# Editing a Nanobody Against a Legumin Type B-like Protein

Two tryptophans sit side by side on a strand of this target, with a tyrosine right behind them: a greasy, aromatic patch that a binder can press against. The target is a legumin type B-like protein from Pentapetalae, perhaps one domain of it. All structures and outcomes here are computed, not measured.

Target sequence: METDLSPKLAKKVYGGDGGAYYAWCPEELPMLRQGNIGAAKLALEKNGFALPRYSDSAKVAYVLQGSGVAGVVLPEKEEKVVAIKKGDAIALPFGVVTWWYNKEDTELVVLFLGDTKTGHKAGSFTDFYLTGSNGIWRCARY

Starting nanobody: DVQLQASGGGSVQAGGSLRLSCVASQNISSFDAMGWYRQVPGSQRERVALILMNQLFYAGSVEGRFTISRDNAKNSIYLQMNNLKPEDSAVYYCRAMSANSYWGQGTQVTVSS

In silico complex, binder last:
């Protein structure tokens, strides 16, 4: 067990025009690996859009700042589109597809915490994109 | 490469209407988003209306007056602009987005008081 308990900042994993996605990595926070906890956040500027994706882990999304719109597609279900605001939480079961959009001026920040026991890598989320995009960005400004 | 052809601009008096059209060179159902942006000289382009994952979004300054729509069979999107105001005068651009972003050449809208 590693003994480094120092707090760490999330590292930018992806970014583009409109926003960025950050993760706390098990390489810097080994207790995430040991506890099978994933942690990440999405920050979207005005008109920022996070592309449709699903994860190998179940998560709770918690809105830390701002407001916006989330699309949620459960397996074999029609898309649900919901308004979200600071303080809201959304349960994201394994296999759910999500997309996120910020129409407002205030930056939308969403925290993701989840269980990585069924995932590809302990302490880390592995996300998959549905658009077939070969681009290096996962956020765009619309 | 995707090509977008915007048309329908022109000159109208305040309170009038115009309908903009944008035709894509490929199937528009493959894009995550399509929309209309506008620009006056010396300013950044601003989003006017957007279709994103089948949801419609509008700038506050045009909500209730403008309507974006899509016709997949004609590979086109439209912007119906009603109750036009002089501040709506701008070059209007259509945009299509997926992994990449594509812009049309723009069409001028001029609204006289």
């Amino acid at each position: 067990m590693e003994t480094d308990l120092s707090p760490k900042l999330a590292k930018k994993v992806y970014g583009g025009d409109g926003g960025a996605y950050y993760a706390w990595c098990p390489e810097e926070l080994p207790m995430l690996r040991q506890g099978n906890i994933g942690a990440a956040k999405l920050a979207l500027e005005k008109n920022g859009f996070a592309l449709p994706r699903y994860s190998d882990s179940a998560k709770v999304a918690y809105v830390l700042q701002g407001s916006g719109v989330a699309g949620v597609v459960l397996p074999e279900k029609e898309e649900k589109v919901v308004a979200i605001k600071k303080g809201d939480a959304i349960a994201l079961p394994f296999g759910v597809v999500t997309w996120w959009y910020n129409k407002e001026d205030t930056e939308l920040v969403v925290l993701f915490l989840g269980d990585t026991k069924t995932g590809h890598k302990a302490g880390s989320f592995t996300d998959f994109y549905l658009t077939g995009s070969n681009g290096i960005w996962r956020c765009a400004r619309y | 490469d995707v090509q977008l052809q915007a048309s329908g601009g022109g000159s109208v008096q305040a309170g009038g209407s115009l309908r903009l059209s944008c035709v894509a060179s490929q199937n528009i159902s493959s894009f995550d988003a399509m929309g209309w942006y506008r620009q006056v000289p010396g300013s950044q382009r601003e989003r006017v209306a957007l279709i994103l994952m089948n949801q419609l979004f509008y700038a506050g300054s045009v909500e209730g007056r403008f309507t974006i729509s899509r016709d997949n069979a004609k590979n086109s999107i439209y912007l119906q602009m009603n109750n036009l105001k002089p501040e709506d005068s701008a070059v209007y651009y259509c945009r299509a987005m997926s992994a990449n972003s594509y812009w049309g050449q723009g069409t001028q809208v001029t609204v006289s008081s």

Residues are numbered sequentially along each chain. The tryptophans are W99 and W100, and the tyrosine is Y101. In the starting model, the binder's CDR2 covers this patch: M53 and Q55 touch W99, while L52 and F57 touch Y101. Binder residues A33 (CDR1), L50 (CDR2) and M97 (CDR3) meet the target's Y142. Each step below edits the current lead, which at first is this starting design.

## Step 1: Y58->W, M97->R

What consequence do Y58->W in CDR2 and M97->R in CDR3 have for the binding of the binder to the target? None; predicted binding is about unchanged, and the starting design stays the lead. Neither Y58 nor W58 holds a steady contact. M97 rests against the target's Y142; R97 keeps that and adds a salt bridge with D17, a hydrogen bond to the backbone of R141 and contact with A140. Binder R47 loses its touch on Y142. The contacts don't explain why the additions bring no net gain.

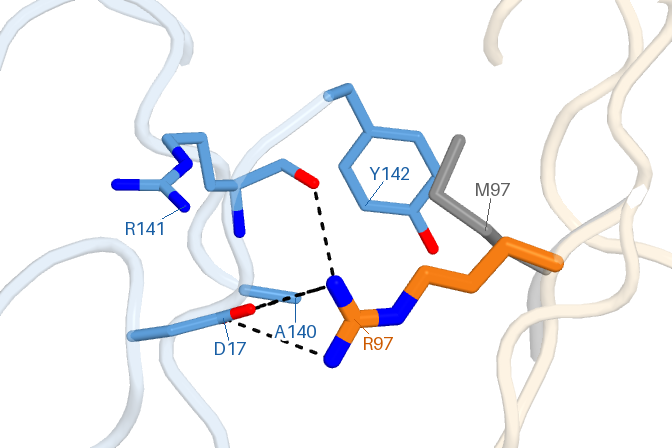
Close-up of M97->R, with the old side chain in gray, the new one in orange and target residues D17, A140, R141 and Y142 in blue. Throughout, dashed lines are the polar contacts of just the one model drawn; the description keeps to bonds found in a majority of the models.

## Step 2: L56->I, M97->D

Do L56->I in CDR2 and M97->D in CDR3 weaken or strengthen binding to the target? They strengthen it, by prediction, and the double variant becomes the current lead. Residue 56 has no steady contact before or after. M97 only leans on Y142, whereas D97 also hydrogen-bonds to it, probably because an acid can pair with a tyrosine's hydroxyl and methionine can't. The whole pose shifts too, and R47 leaves Y142, so credit can't yet be divided.

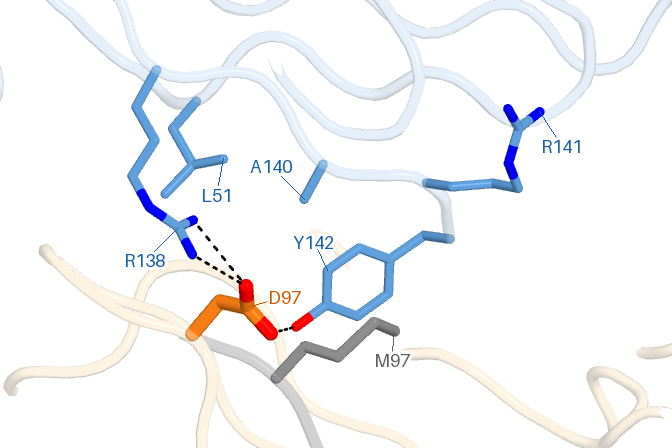
Close-up of M97->D, with target residues L51, R138, A140, R141 and Y142.

## Step 3: S98->G

Is binding lost with S98->G, in CDR3? Yes, predicted binding declines, and the lead stands. S98 only grazes the target's L51 and T131. With G98 the model finds no placement it can trust, so new contacts can't be read. Glycine has no side chain and makes the backbone more flexible, which may leave the loop less well held.

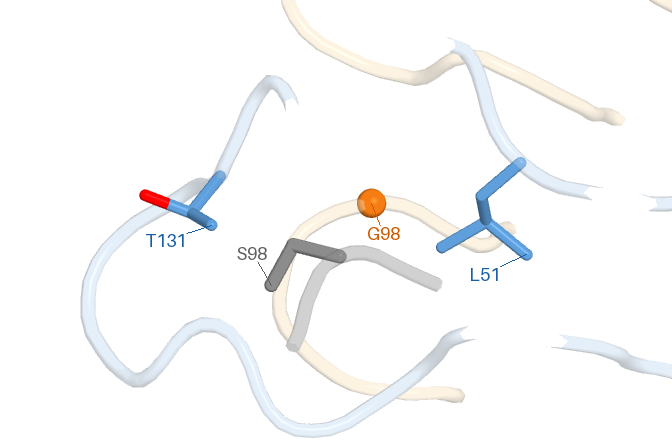
Close-up of S98->G, with target residues L51 and T131.

## Step 4: A33->I

Suppose A33->I were introduced into CDR1 of the binder. What would happen to its binding? It would probably weaken, and by a lot in the model; the lead is kept. A33 nestles against F49 and Y142 of the target. Isoleucine is also hydrophobic but much bulkier, so a likely reason is lack of room. The variant's pose is too uncertain to show where I33 would go.

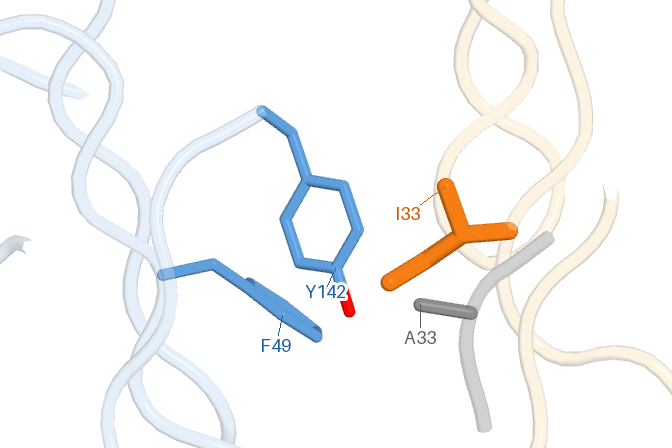
Close-up of A33->I, with target residues F49 and Y142.

## Step 5: D97->M

Is D97->M, which puts the original CDR3 methionine back, an upgrade over the current lead for binding? No, it's a predicted downgrade, and D97 stays. D97 both touches and hydrogen-bonds to Y142; methionine can't replace that polar bond, and its pose is unreliable. Because I56 is still present, this step isolates position 97: the aspartate contributes to the lead's advantage. What I56 adds remains open.

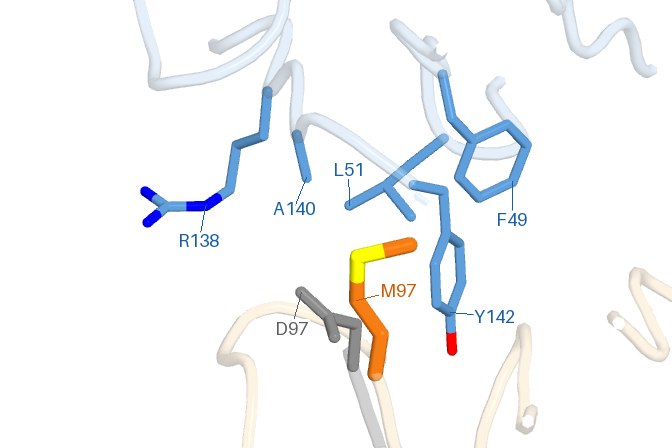
Close-up of D97->M, with target residues F49, L51, R138, A140 and Y142.

## Step 6: L50->F, L52->D

I would be grateful to learn whether the L50->F, L52->D variant, with both edits in CDR2, is expected to keep, gain or lose binding to the target. It is likely to lose binding, heavily, so the lead doesn't change. L50 lies against Y142, and L52 against F49, Y101 and Y142. A charged aspartate probably suits that aromatic surface poorly, but the edits came together and the pose is unresolved, so F50's share is unknown.

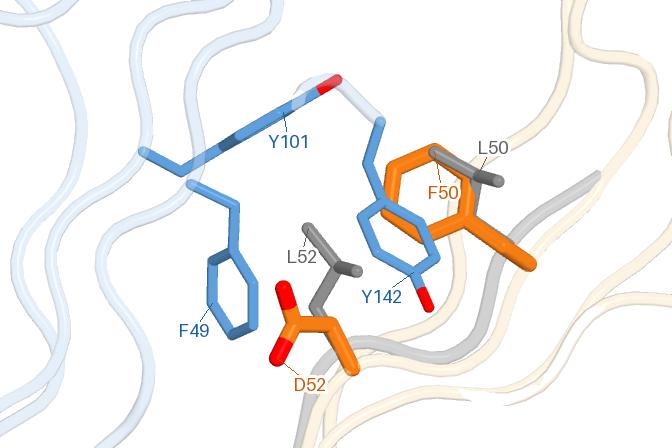
Close-up of L52->D and L50->F, the variant laid onto the earlier design's pose, with target residues F49, Y101 and Y142.

## Step 7: L52->N, R95->E

What consequence do L52->N in CDR2 and R95->E in CDR3 have for the binding of the binder to the target? Binding becomes much weaker, the model predicts, and the lead survives. L52 sits on F49, Y101 and Y142; R95 touches Y142 and hydrogen-bonds to the backbone of R141. One edit swaps a greasy side chain for a polar one and the other reverses a charge. Either could do the harm, and without a dependable pose they can't be separated.

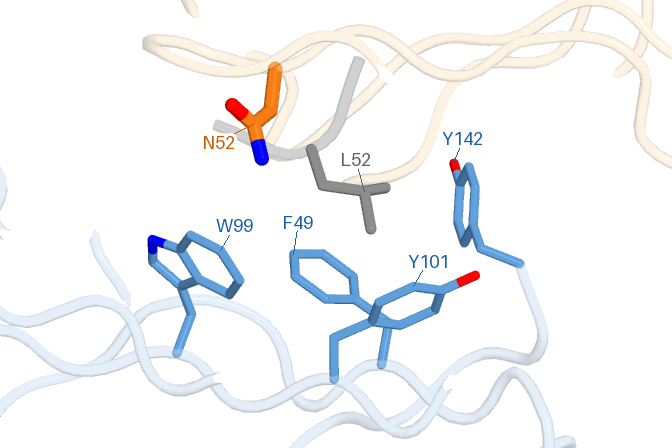
Close-up of L52->N, the variant laid onto the earlier design's pose, with target residues F49, W99, Y101 and Y142.

## Step 8: F57->L

Does F57->L, in CDR2, weaken or strengthen binding to the target? It weakens it greatly, by prediction, and F57 is retained. The phenylalanine lies against Y101. Leucine is still hydrophobic but has no aromatic ring, so losing ring-to-ring contact is a plausible cause. No reliable pose shows what L57 does instead.

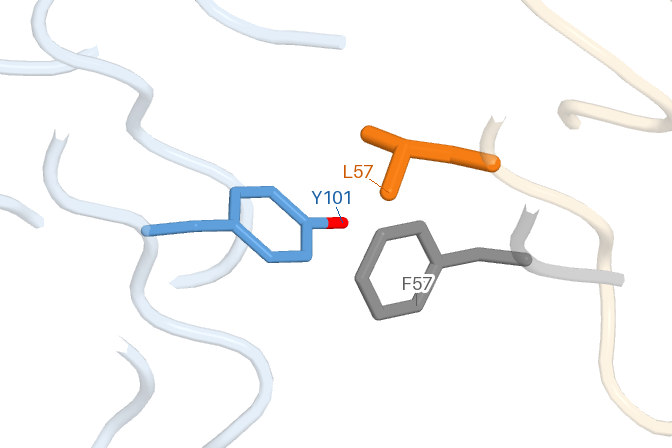
Close-up of F57->L, with target residue Y101.

## Step 9: L52->I

Is binding lost with L52->I, in CDR2? No, it's gained, with a large predicted improvement, and I52 enters the current lead. L52 touches F49, Y101 and Y142; I52 keeps F49 but trades the tyrosines for P52 and W99. Elsewhere, binder D32 gains a hydrogen bond to the backbone of T131, while R47 loses its bond to Y101. Both side chains are hydrophobic and similar in size, so the gain may come from this rearrangement rather than from greasiness itself.

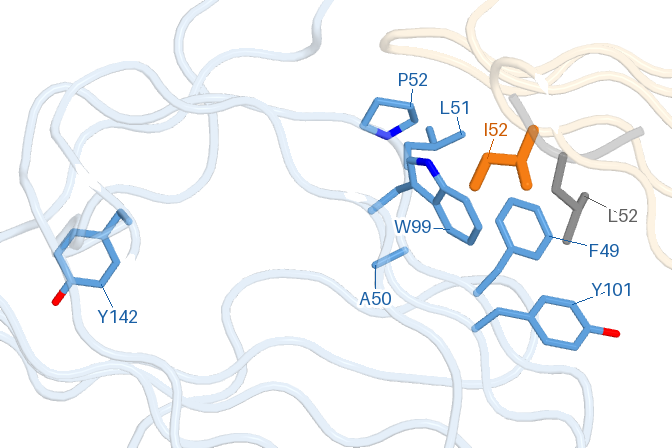
Close-up of L52->I, with target residues F49, A50, L51, P52, W99, Y101 and Y142.

## Step 10: F57->E

Suppose F57->E were introduced into CDR2 of the binder. What would happen to its binding? It would probably weaken severely, according to the model, and the lead remains as it was. F57 now spans W99 and Y101. Glutamate brings a charge and no ring to that aromatic pair, a likely mismatch, and its pose can't be trusted.

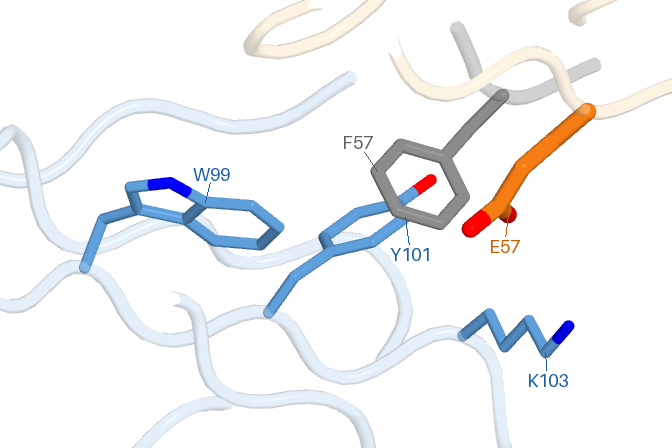
Close-up of F57->E, with target residues W99, Y101 and K103.

## Step 11: D97->E

Is D97->E, in CDR3, an upgrade over the current lead for binding? Yes, it's a predicted upgrade, and E97 is carried forward. In the present pose D97 touches L51, and E97 does the same. The charge is unchanged and the side chain slightly longer. F57 also gains contact with V69, though the contacts don't show how the edit would cause that.

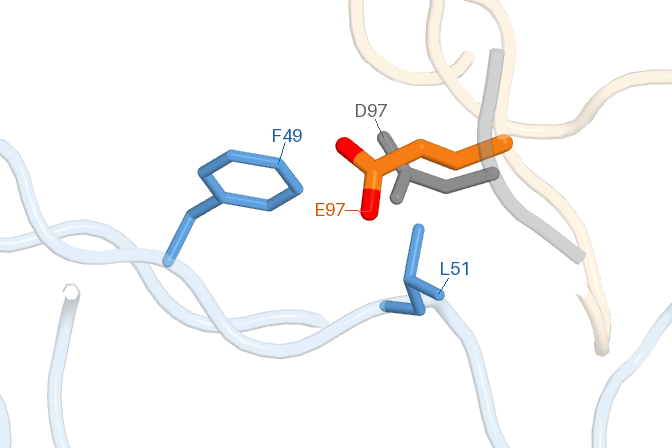
Close-up of D97->E, with target residues F49 and L51.

## Step 12: I56->L, S98->G

I would be grateful to learn whether the I56->L (CDR2), S98->G (CDR3) variant is expected to keep, gain or lose binding to the target. It is likely to lose much of it, and neither edit is kept. Residue 56 has no steady contact either way. S98 rests on T131, whereas G98 merely brushes L51 and Y129. The missing side chain is a plausible cause, but this pair alone can't prove it.

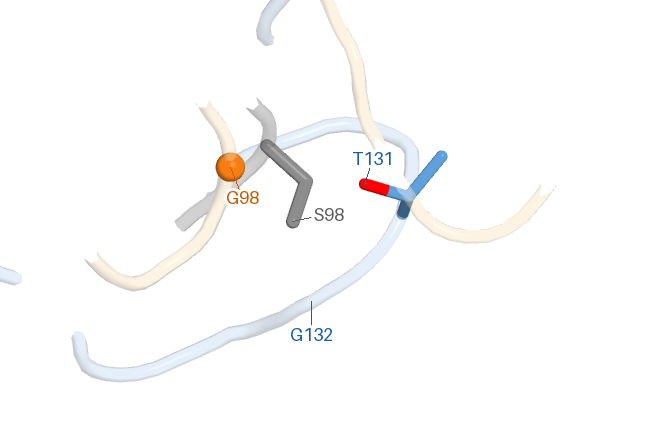
Close-up of S98->G, with target residues T131 and G132.

## Step 13: S98->G

What consequence does S98->G, now by itself, have for the binding of the binder to the target? Binding becomes far weaker in the prediction, so S98 stays. Its contact with T131 thins to a light touch on T131 and S133, and neighboring A99 lets go of Y129. Glycine's flexibility may loosen the loop. This edit alone is enough for a large loss; I56->L is still unjudged.

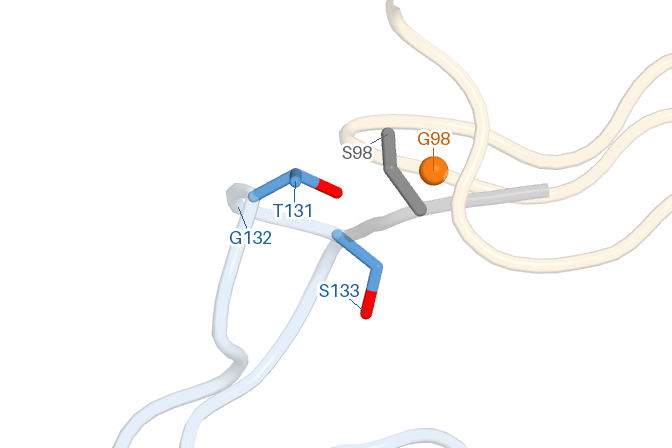
Close-up of S98->G, with target residues T131, G132 and S133.

## Step 14: I28->V, I52->L

Do I28->V in CDR1 and I52->L in CDR2 weaken or strengthen binding to the target? They strengthen it, by prediction, and the pair joins the current lead. Residue 28 has no steady contact before or after. I52 touches F49, P52 and W99; L52 keeps F49 and W99 but drops P52. The contacts don't explain the gain, and the two edits can't be told apart. Leucine does at least remain workable here.

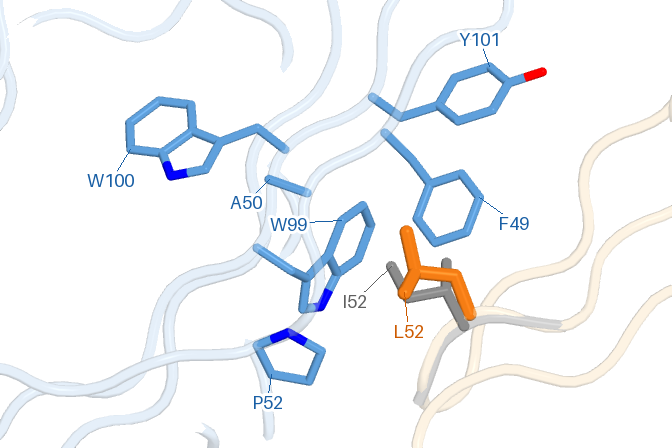
Close-up of I52->L, with target residues F49, A50, P52, W99, W100 and Y101.

## Step 15: M53->W

Is binding lost with M53->W, in CDR2? Yes, predicted binding declines sharply, and M53 is kept. Methionine touches P52, W99 and L130. Tryptophan keeps all three and adds V73, E79 and V97, while R47 gains N47. Yet D32 loses its hydrogen bond to the backbone of T131. The bulky ring may disturb its surroundings, so more contact needn't mean better predicted binding.

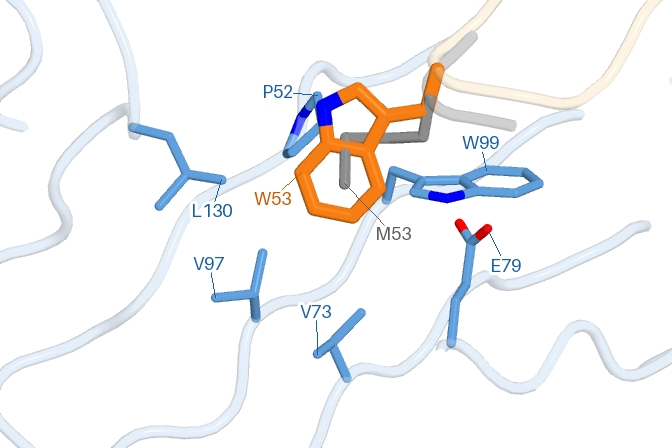
Close-up of M53->W, with target residues P52, V73, E79, V97, W99 and L130.

## The best design

The lead from I28->V, I52->L is the overall best, predicted to be far better than the start. It differs from the start by I28->V, L56->I and M97->E; position 52 is leucine again.

Final nanobody: DVQLQASGGGSVQAGGSLRLSCVASQNVSSFDAMGWYRQVPGSQRERVALILMNQIFYAGSVEGRFTISRDNAKNSIYLQMNNLKPEDSAVYYCRAESANSYWGQGTQVTVSS

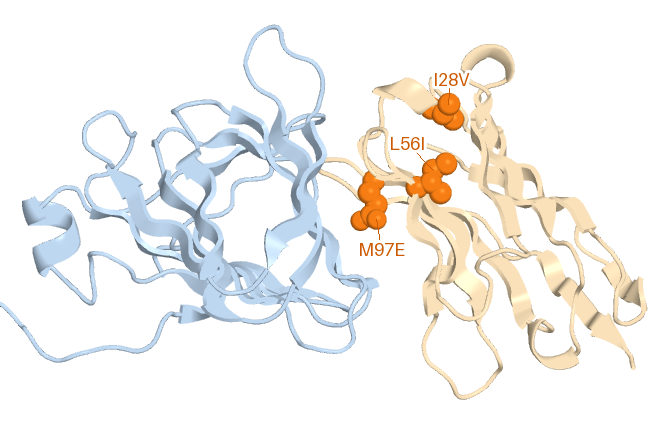
The whole final complex, with the target in pale blue, the binder in pale orange and the side chains that differ from the start as orange spheres.

## What this target wants from a binder

The predictions favor a greasy CDR2 over the target's F49, W99 and Y101. At 57 they favor phenylalanine, since both leucine and glutamate lose heavily. At 52 they favor leucine or isoleucine; aspartate and asparagine fare badly there, though only alongside other edits. At 53, flexible methionine is preferred to bulky tryptophan.

CDR1 needs a small residue at 33, where alanine meets F49 and isoleucine fails. D32 is worth keeping for its modelled hydrogen bonds to T131, though it was never edited.

In CDR3, an acid is favored at 97: aspartate outranks methionine, and glutamate outranks aspartate. Serine should stay at 98, because glycine loses every time. The value of V28 and I56, which make no steady contact, is unsettled, as are the separate effects of L50->F and R95->E. Above all, avoid charge on the aromatic patch, extra bulk at 33 or 53, and glycine at 98.